# Designing a minibinder against bacterial adenylate kinase

The target is a bacterial adenylate kinase, from the enzyme family that transfers phosphate between adenine nucleotides. The site lies where a helix runs beside an exposed strand, with nonpolar side chains between them and charged ones around the rim.

Target sequence: MNNKILIIGCPGSGKSTFARKLRDQRQLPLYYLDQIWHKPDQTNISKEEFIQRQKEMIKQEEWIIDGNYLTTLELRLAACDTVFFLDLPNDVCFESVRKRIGQVREDMPWVEETFDEEFQQWILDFPTKQRPEIIELLKKYKEGKQIIVFHTRKDVEAYFDHQ

Starting binder, 72 residues: QEKPKIPKEIAEFELLASFPAIKGVKGYDEKIAKELFKIFLKYGGKFEDGYILREDFLKLLDKVVEEYLKSQ

The predicted pose of the binder on its target:
Amino acid sequence: MNNKILIIGCPGSGKSTFARKLRDQRQLPLYYLDQIWHKPDQTNISKEEFIQRQKEMIKQEEWIIDGNYLTTLELRLAACDTVFFLDLPNDVCFESVRKRIGQVREDMPWVEETFDEEFQQWILDFPTKQRPEIIELLKKYKEGKQIIVFHTRKDVEAYFDHQ
Amino acid sequence: QEKPKIPKEIAEFELLASFPAIKGVKGYDEKIAKELFKIFLKYGGKFEDGYILREDFLKLLDKVVEEYLKSQ
Repeated sequence: MNNKILIIGCPGSGKSTFARKLRDQRQLPLYYLDQIWHKPDQTNISKEEFIQRQKEMIKQEEWIIDGNYLTTLELRLAACDTVFFLDLPNDVCFESVRKRIGQVREDMPWVEETFDEEFQQWILDFPTKQRPEIIELLKKYKEGKQIIVFHTRKDVEAYFDHQ
Repeated sequence: QEKPKIPKEIAEFELLASFPAIKGVKGYDEKIAKELFKIFLKYGGKFEDGYILREDFLKLLDKVVEEYLKSQ
């Protein structure tokens, strides 16, 4: 039964768009981790509270959780039955983030007004720093799960065409 | 300036995970994963110092899937 779903990927990979399509198709509740971690005043909740909120969320019978947050990913992997990893080319992700700067977004409680250099570098580093750890965790938790890695937007679109 | 790598011990898993996105295979299937890995090696997949560059891995995916489907 595929009703406890994680959606992960580099910023700009289209996670939230994919998540909303899946929510509408499967009629599952959708949670954005960015809406939990970030407060409207641009501060963050505590790490302990973030973990507690996730523990409460994953106890529910069905959910889609959108977000990476690698330091808490194992918690979610232990509870999910399905993972979608949108592993698109880094330049595609980078350009997508640049284009959305200044836009209101459903998955964020505030507007990103600038594309700061630290965030740019974080995206550029994703293939060599974050991605390897993600893949190792997916392999570690592969038993009893459906795990799907997309490498192109074409493959993402085709997935919904065959559902 | 390090290029992304795929360690040999991860490649079998990644081949299978990339295949369900194309064909809708559900769950982890060890037999399919091993067959994909055999095809991967046959068609030019190789590991130097225990890894393959991610760009080289990705170049082989279409061929591996194509050859697997022919064998079914």

The target's helix supplies Arg131, Ile135, Glu136, Leu138 and Lys139, and its strand runs from Gln146 to Phe150. Nearby target loops add Asp87, Lys142 and His151.

All structures and outcomes here are computed predictions, plausible but not checked by measurement. Every substitution is made in the binder, and each round builds on, and is compared with, the best design so far.

## Round 1

Q: Proline 4 to serine, glutamate 9 to aspartate and lysine 26 to arginine come together. Pro4 rests on the target's Pro127 and Thr128, while Glu9 and Lys26 graze target Lys139 and Gln146, respectively. What follows?

A: The predicted effect is negative, so the starting design stays. Asp9 forms a salt bridge with target Lys139, and Arg26 hydrogen-bonds to target Asn2. However, Ser4 makes no lasting contact, and binder Arg54 loses its hydrogen bond to the target's Asp87 backbone. These losses may outweigh the gains.

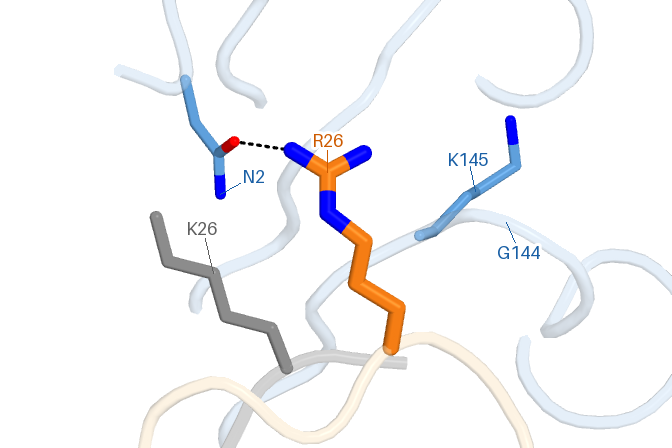
Lysine 26 to arginine, with the old binder laid onto the new pose, shows the old side chain in gray, the new in orange, and target Asn2, Gly144 and Lys145 in blue. Dashes in these pictures mark polar contacts in a single prediction; the text goes by what most predictions agree on, which may be fewer bonds.

## Round 2

Q: Phe13, in the binder's first helix, nestles among target Ile135, Leu138, Lys139, Lys142 and Ile147. What does changing phenylalanine 13 to isoleucine do?

A: It has a large negative predicted effect, and the binder can no longer be placed reliably. A shorter, branched side chain probably cannot fill the space the ring occupies.

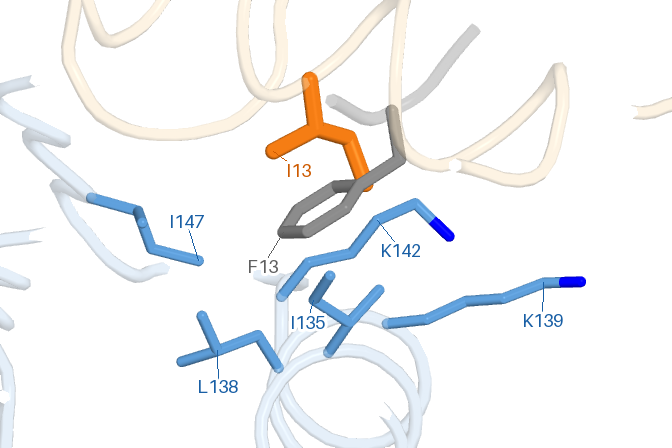
Phenylalanine 13 to isoleucine, among target Ile135, Leu138, Lys139, Lys142 and Ile147.

## Round 3

Q: How do alanine 17 to leucine, lysine 26 to glutamate and leucine 61 to lysine fare? Ala17 touches target Ile147 and Val149, sharing a backbone hydrogen bond with the latter. Lys26 brushes target Gln146, and Leu61 meets target His151.

A: The predicted effect is strongly negative, with no dependable placement. Leucine may crowd the close approach between backbones, though either other change could be responsible.

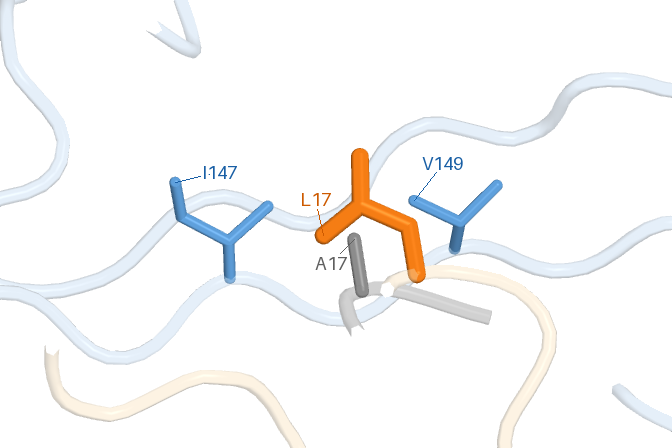
Alanine 17 to leucine, beside target Ile147 and Val149.

## Round 4

Q: Binder Ile10 lies against target Glu136 and Lys139, binder Ala17 against the target strand, and binder Leu61 against target His151. What comes of isoleucine 10 to valine, alanine 17 to arginine and leucine 61 to isoleucine?

A: Together they have a large negative predicted effect, leaving the binder's position uncertain. Fitting arginine into an alanine's space looks difficult, but the two subtler substitutions may also contribute.

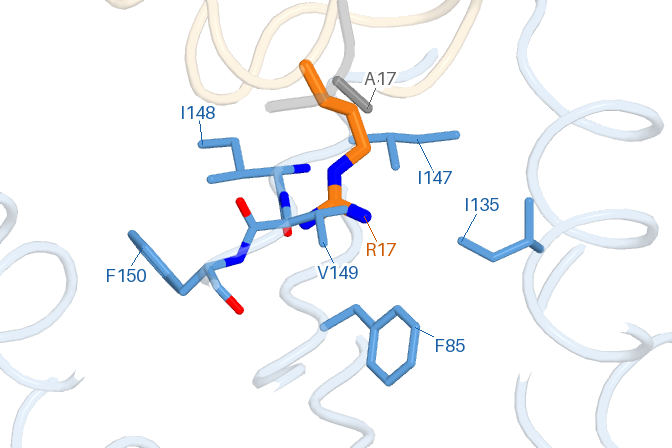
Alanine 17 to arginine, overlaid on the earlier pose, near target Phe85, Ile135 and Ile147 through Phe150.

## Round 5

Q: Leu16, in the binder's first helix, has no consistent contact with the target. Does changing leucine 16 to tyrosine matter?

A: Yes, the predicted effect is negative. Tyr16 finds no lasting partner either, while binder Pro4 loses contact with target Pro127 and Thr128, and binder Phe13 with target Ile135. The larger ring may alter how the binder sits.

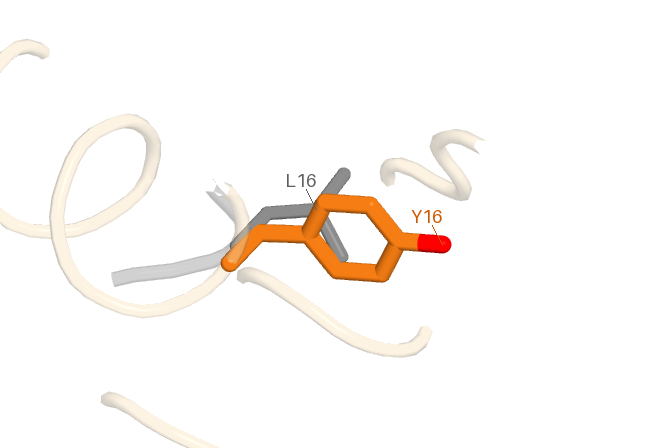
Leucine 16 to tyrosine, with no target residue near enough to draw.

## Round 6

Q: What about isoleucine 10 to histidine, glutamate 14 to serine and valine 25 to glutamine? Ile10 touches target Glu136 and Lys139, and Val25 skims target Gln146. Glu14 forms a salt bridge with target Arg131 and leans on target Ile135.

A: The predicted effect is sharply negative, and no clear binding arrangement emerges. Serine cannot keep the salt bridge, which is one possible cause among the three changes.

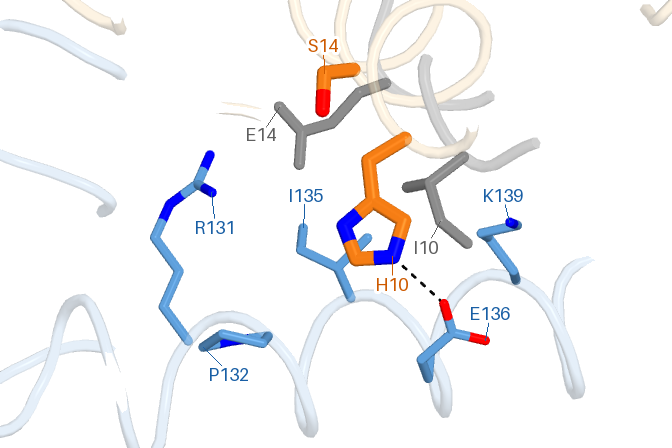
Isoleucine 10 to histidine and glutamate 14 to serine, near target Arg131, Ile135, Glu136 and Lys139.

## Round 7

Q: Leu61, in the binder's third helix, rests against target His151. What happens on changing leucine 61 to alanine alone?

A: A large negative predicted effect follows, with no trustworthy placement. Alanine is probably too short to cover the histidine, and it may also support the binder's fold less well.

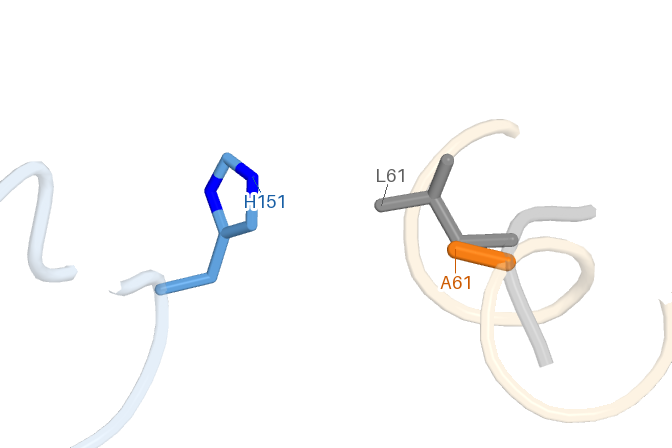
Leucine 61 to alanine, beside target His151.

## Round 8

Q: Binder Glu14 contacts target Arg131 and Ile135, while binder Ala21 and Leu61 meet target Phe150 and His151, respectively. How do glutamate 14 to aspartate, alanine 21 to serine and leucine 61 to serine perform?

A: Their predicted effect is strongly negative, and the complex is poorly defined. Shortening Leu61 could suffice, as in round 7, though aspartate's shorter reach may add to the cost.

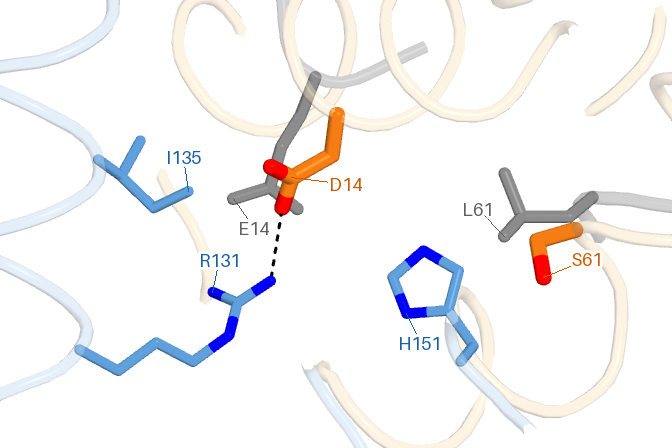
Glutamate 14 to aspartate and leucine 61 to serine, with target Arg131, Ile135 and His151.

## Round 9

Q: Binder Phe13 fills the pocket between the target's helix and strand. What results from changing phenylalanine 13 to tryptophan?

A: The predicted effect is large and negative, with no settled position for the binder. Tryptophan is still aromatic, but its double ring is probably too bulky here.

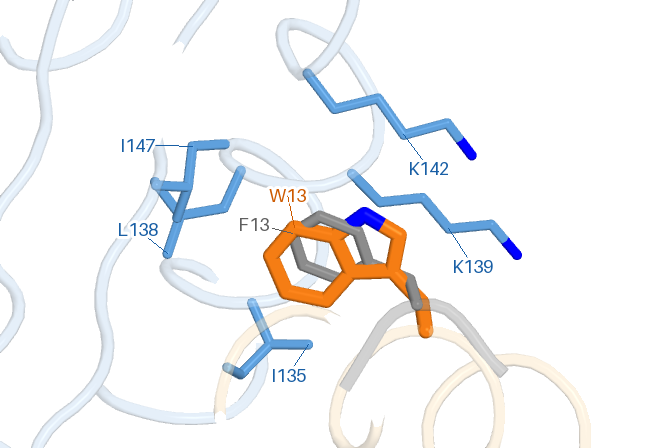
Phenylalanine 13 to tryptophan, among target Ile135, Leu138, Lys139, Lys142 and Ile147.

## Round 10

Q: Leu58, in the binder's third helix, touches target His151. How does leucine 58 to tyrosine turn out?

A: Its predicted effect is negative. Tyr58 keeps that contact and hydrogen-bonds to target Asp87 and Arg131, but binder Arg54 loses its bond to the Asp87 backbone. The new polar group may disturb an existing network more than it adds to it.

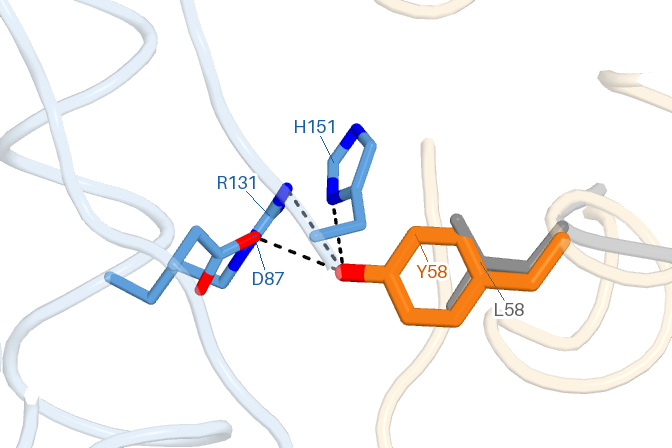
Leucine 58 to tyrosine, with target Asp87, Arg131 and His151.

## Round 11

Q: What follows from glutamate 14 to phenylalanine, alanine 17 to methionine and glycine 27 to serine? Glu14 pairs with target Arg131, Ala17 hugs the target strand, and Gly27 lightly contacts target Lys145 and Gln146.

A: The combination has a strongly negative predicted effect and yields no reliable complex. A lost salt bridge and added bulk beside the strand are both plausible causes, and cannot be separated here.

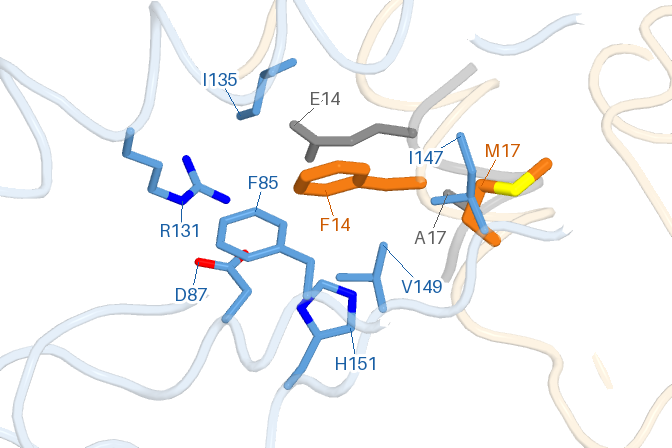
Glutamate 14 to phenylalanine and alanine 17 to methionine, near target Arg131, Ile135, Ile147 and Val149.

## Round 12

Q: Glu9, in the binder's first helix, grazes target Lys139. What does changing glutamate 9 to methionine do?

A: The predicted effect is heavily negative, and the placement becomes uncertain. So light a contact does not explain this, although a negative charge near the target's lysines may matter.

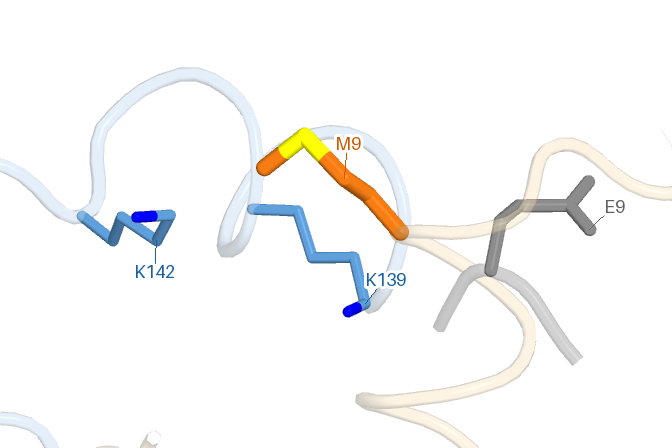
Glutamate 9 to methionine, near target Lys139 and Lys142.

## Round 13

Q: The ring of binder Phe13 contacts target Ile135, Leu138 and Ile147, along with the neighboring lysines. How does phenylalanine 13 to histidine fare?

A: The predicted effect is strongly negative, without a dependable binding position. A smaller, more polar ring probably suits this greasy pocket poorly.

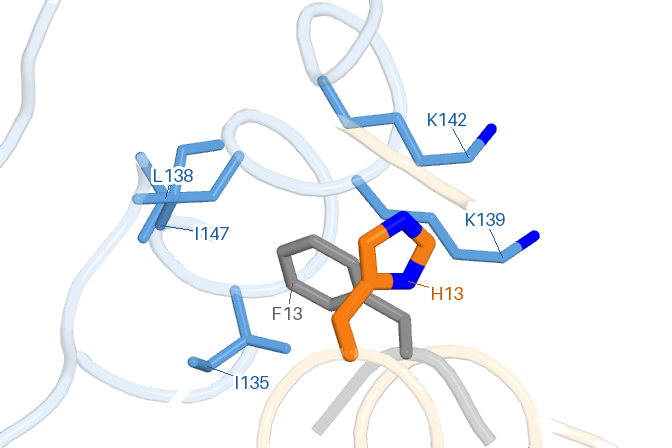
Phenylalanine 13 to histidine, overlaid on the earlier pose, among target Ile135, Leu138, Lys139, Lys142 and Ile147.

## Round 14

Q: Glutamate 9 to arginine, phenylalanine 13 to tyrosine and tyrosine 28 to phenylalanine are combined. Glu9 brushes target Lys139, Phe13 occupies the pocket, and Tyr28 lies against target Lys142. What is the outcome?

A: A large negative predicted effect results, with no clear placement, so the starting design still stands. Arginine may repel the target's lysines, or the Tyr13 hydroxyl may fit poorly, but neither is tested alone.

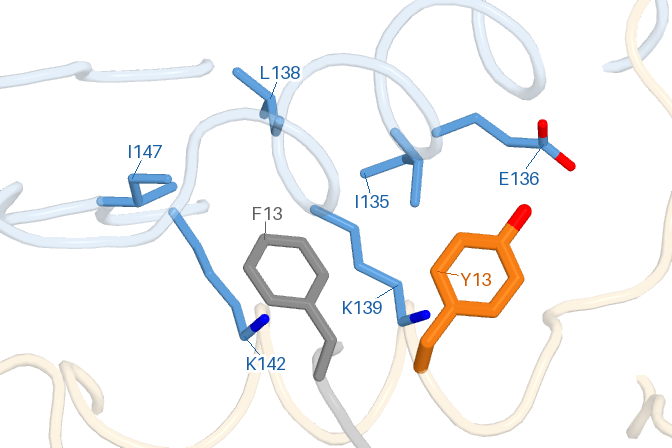
Phenylalanine 13 to tyrosine, overlaid on the earlier pose, near target Ile135, Leu138, Lys139, Lys142 and Ile147.

## Round 15

Q: Ile10, in the binder's first helix, lies against target Glu136 and Lys139. What comes of changing isoleucine 10 to asparagine?

A: The predicted effect is strongly positive, and this becomes the best design so far. Asn10 touches target Ile135 and Lys139 and hydrogen-bonds to target Glu136 and Lys139. An amide both donates and accepts hydrogen bonds, which likely suits this charged rim better than a hydrocarbon does.

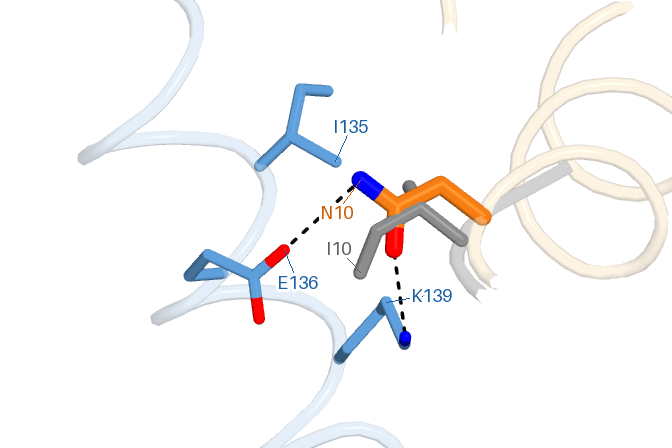
Isoleucine 10 to asparagine, with target Ile135, Glu136 and Lys139.

## Round 16

Q: In the Asn10 design, binder Pro20 touches target Ile148 and Tyr159, while binder Ala21 and Lys23 have no lasting target contact. What do proline 20 to alanine, alanine 21 to serine and lysine 23 to isoleucine do?

A: Their predicted effect is positive, and all three are carried forward. Ala20 retains the contact with target Ile148, Ser21 skims target Ile148, Phe150 and Tyr159, and Ile23 has no regular partner. Binder Gln1 loses a hydrogen bond to the target's Leu124 backbone. These contacts do not explain the gain. Removing proline may relax the first helix, but no substitution can be credited alone.

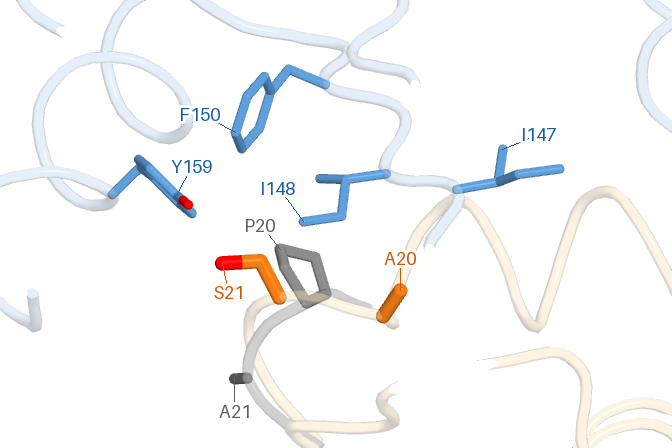
Proline 20 to alanine and alanine 21 to serine, near target Ile147, Ile148, Phe150 and Tyr159.

## Round 17

Q: Glu2, in the binder's opening loop, just reaches target Thr128. Does changing glutamate 2 to valine matter?

A: The predicted effect is roughly neutral, and Glu2 stays. Valine makes the same glancing contact, suggesting that little depends on this side chain.

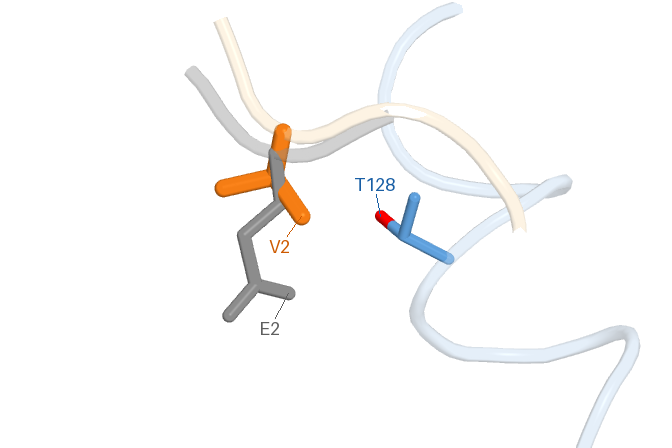
Glutamate 2 to valine, beside target Thr128.

## Round 18

Q: Lys5, in a binder strand, has no persistent contact with the target. How does lysine 5 to isoleucine fare?

A: Its predicted effect is negligible, so Lys5 is kept. Isoleucine does not engage the target either, which probably explains the indifference.

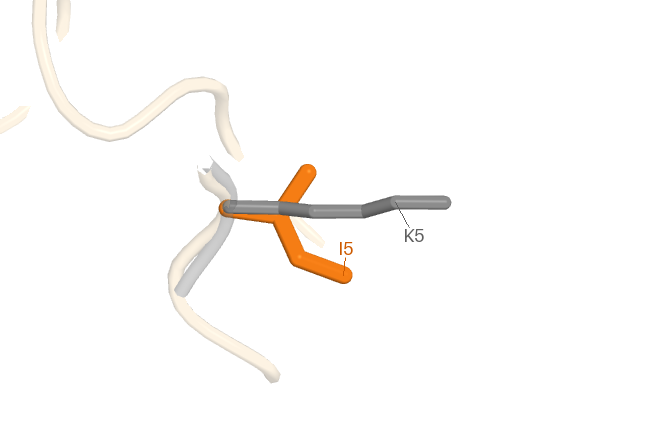
Lysine 5 to isoleucine, with no target residue near enough to draw.

## The best design and what this target wants

The best design overall comes from round 16 and is predicted to be far better than the start, with a confidently modelled interface. It carries isoleucine 10 to asparagine, proline 20 to alanine, alanine 21 to serine and lysine 23 to isoleucine.

Final sequence: QEKPKIPKENAEFELLASFASIIGVKGYDEKIAKELFKIFLKYGGKFEDGYILREDFLKLLDKVVEEYLKSQ

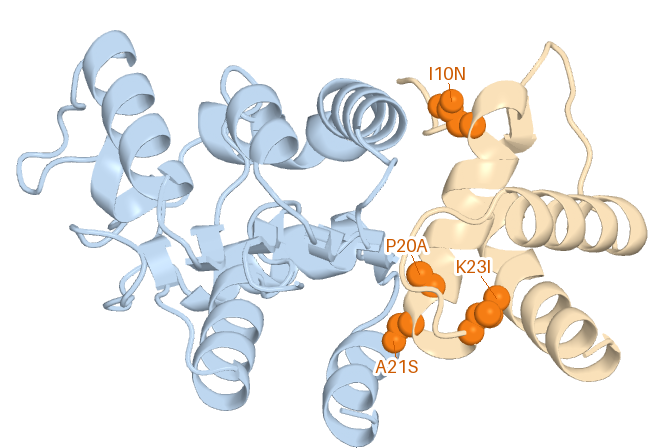
The whole final complex, with the target pale blue, the binder pale orange and side chains that differ from the start as orange spheres.

The predictions favor a binder helix that sets phenylalanine 13 between the target's helix and strand, where isoleucine, tryptophan and histidine all do much worse. At binder position 10 they favor asparagine, hydrogen-bonded to target Glu136 and Lys139, and at position 9 they favor keeping glutamate. Evidence from combined substitutions, which is less certain, supports binder Glu14 opposite target Arg131, a small binder Ala17 where the backbone bonds to target Val149, and the binder trio of Ala20, Ser21 and Ile23.

On the binder's third helix, the predictions favor leucines 58 and 61 against target His151, with binder Arg54 bonded to target Asp87. They argue against shrinking position 61, resizing the ring at 13, placing tyrosine at 16 or 58, and probably adding bulk at 17. New polar contacts appear most useful when they leave the existing interface intact.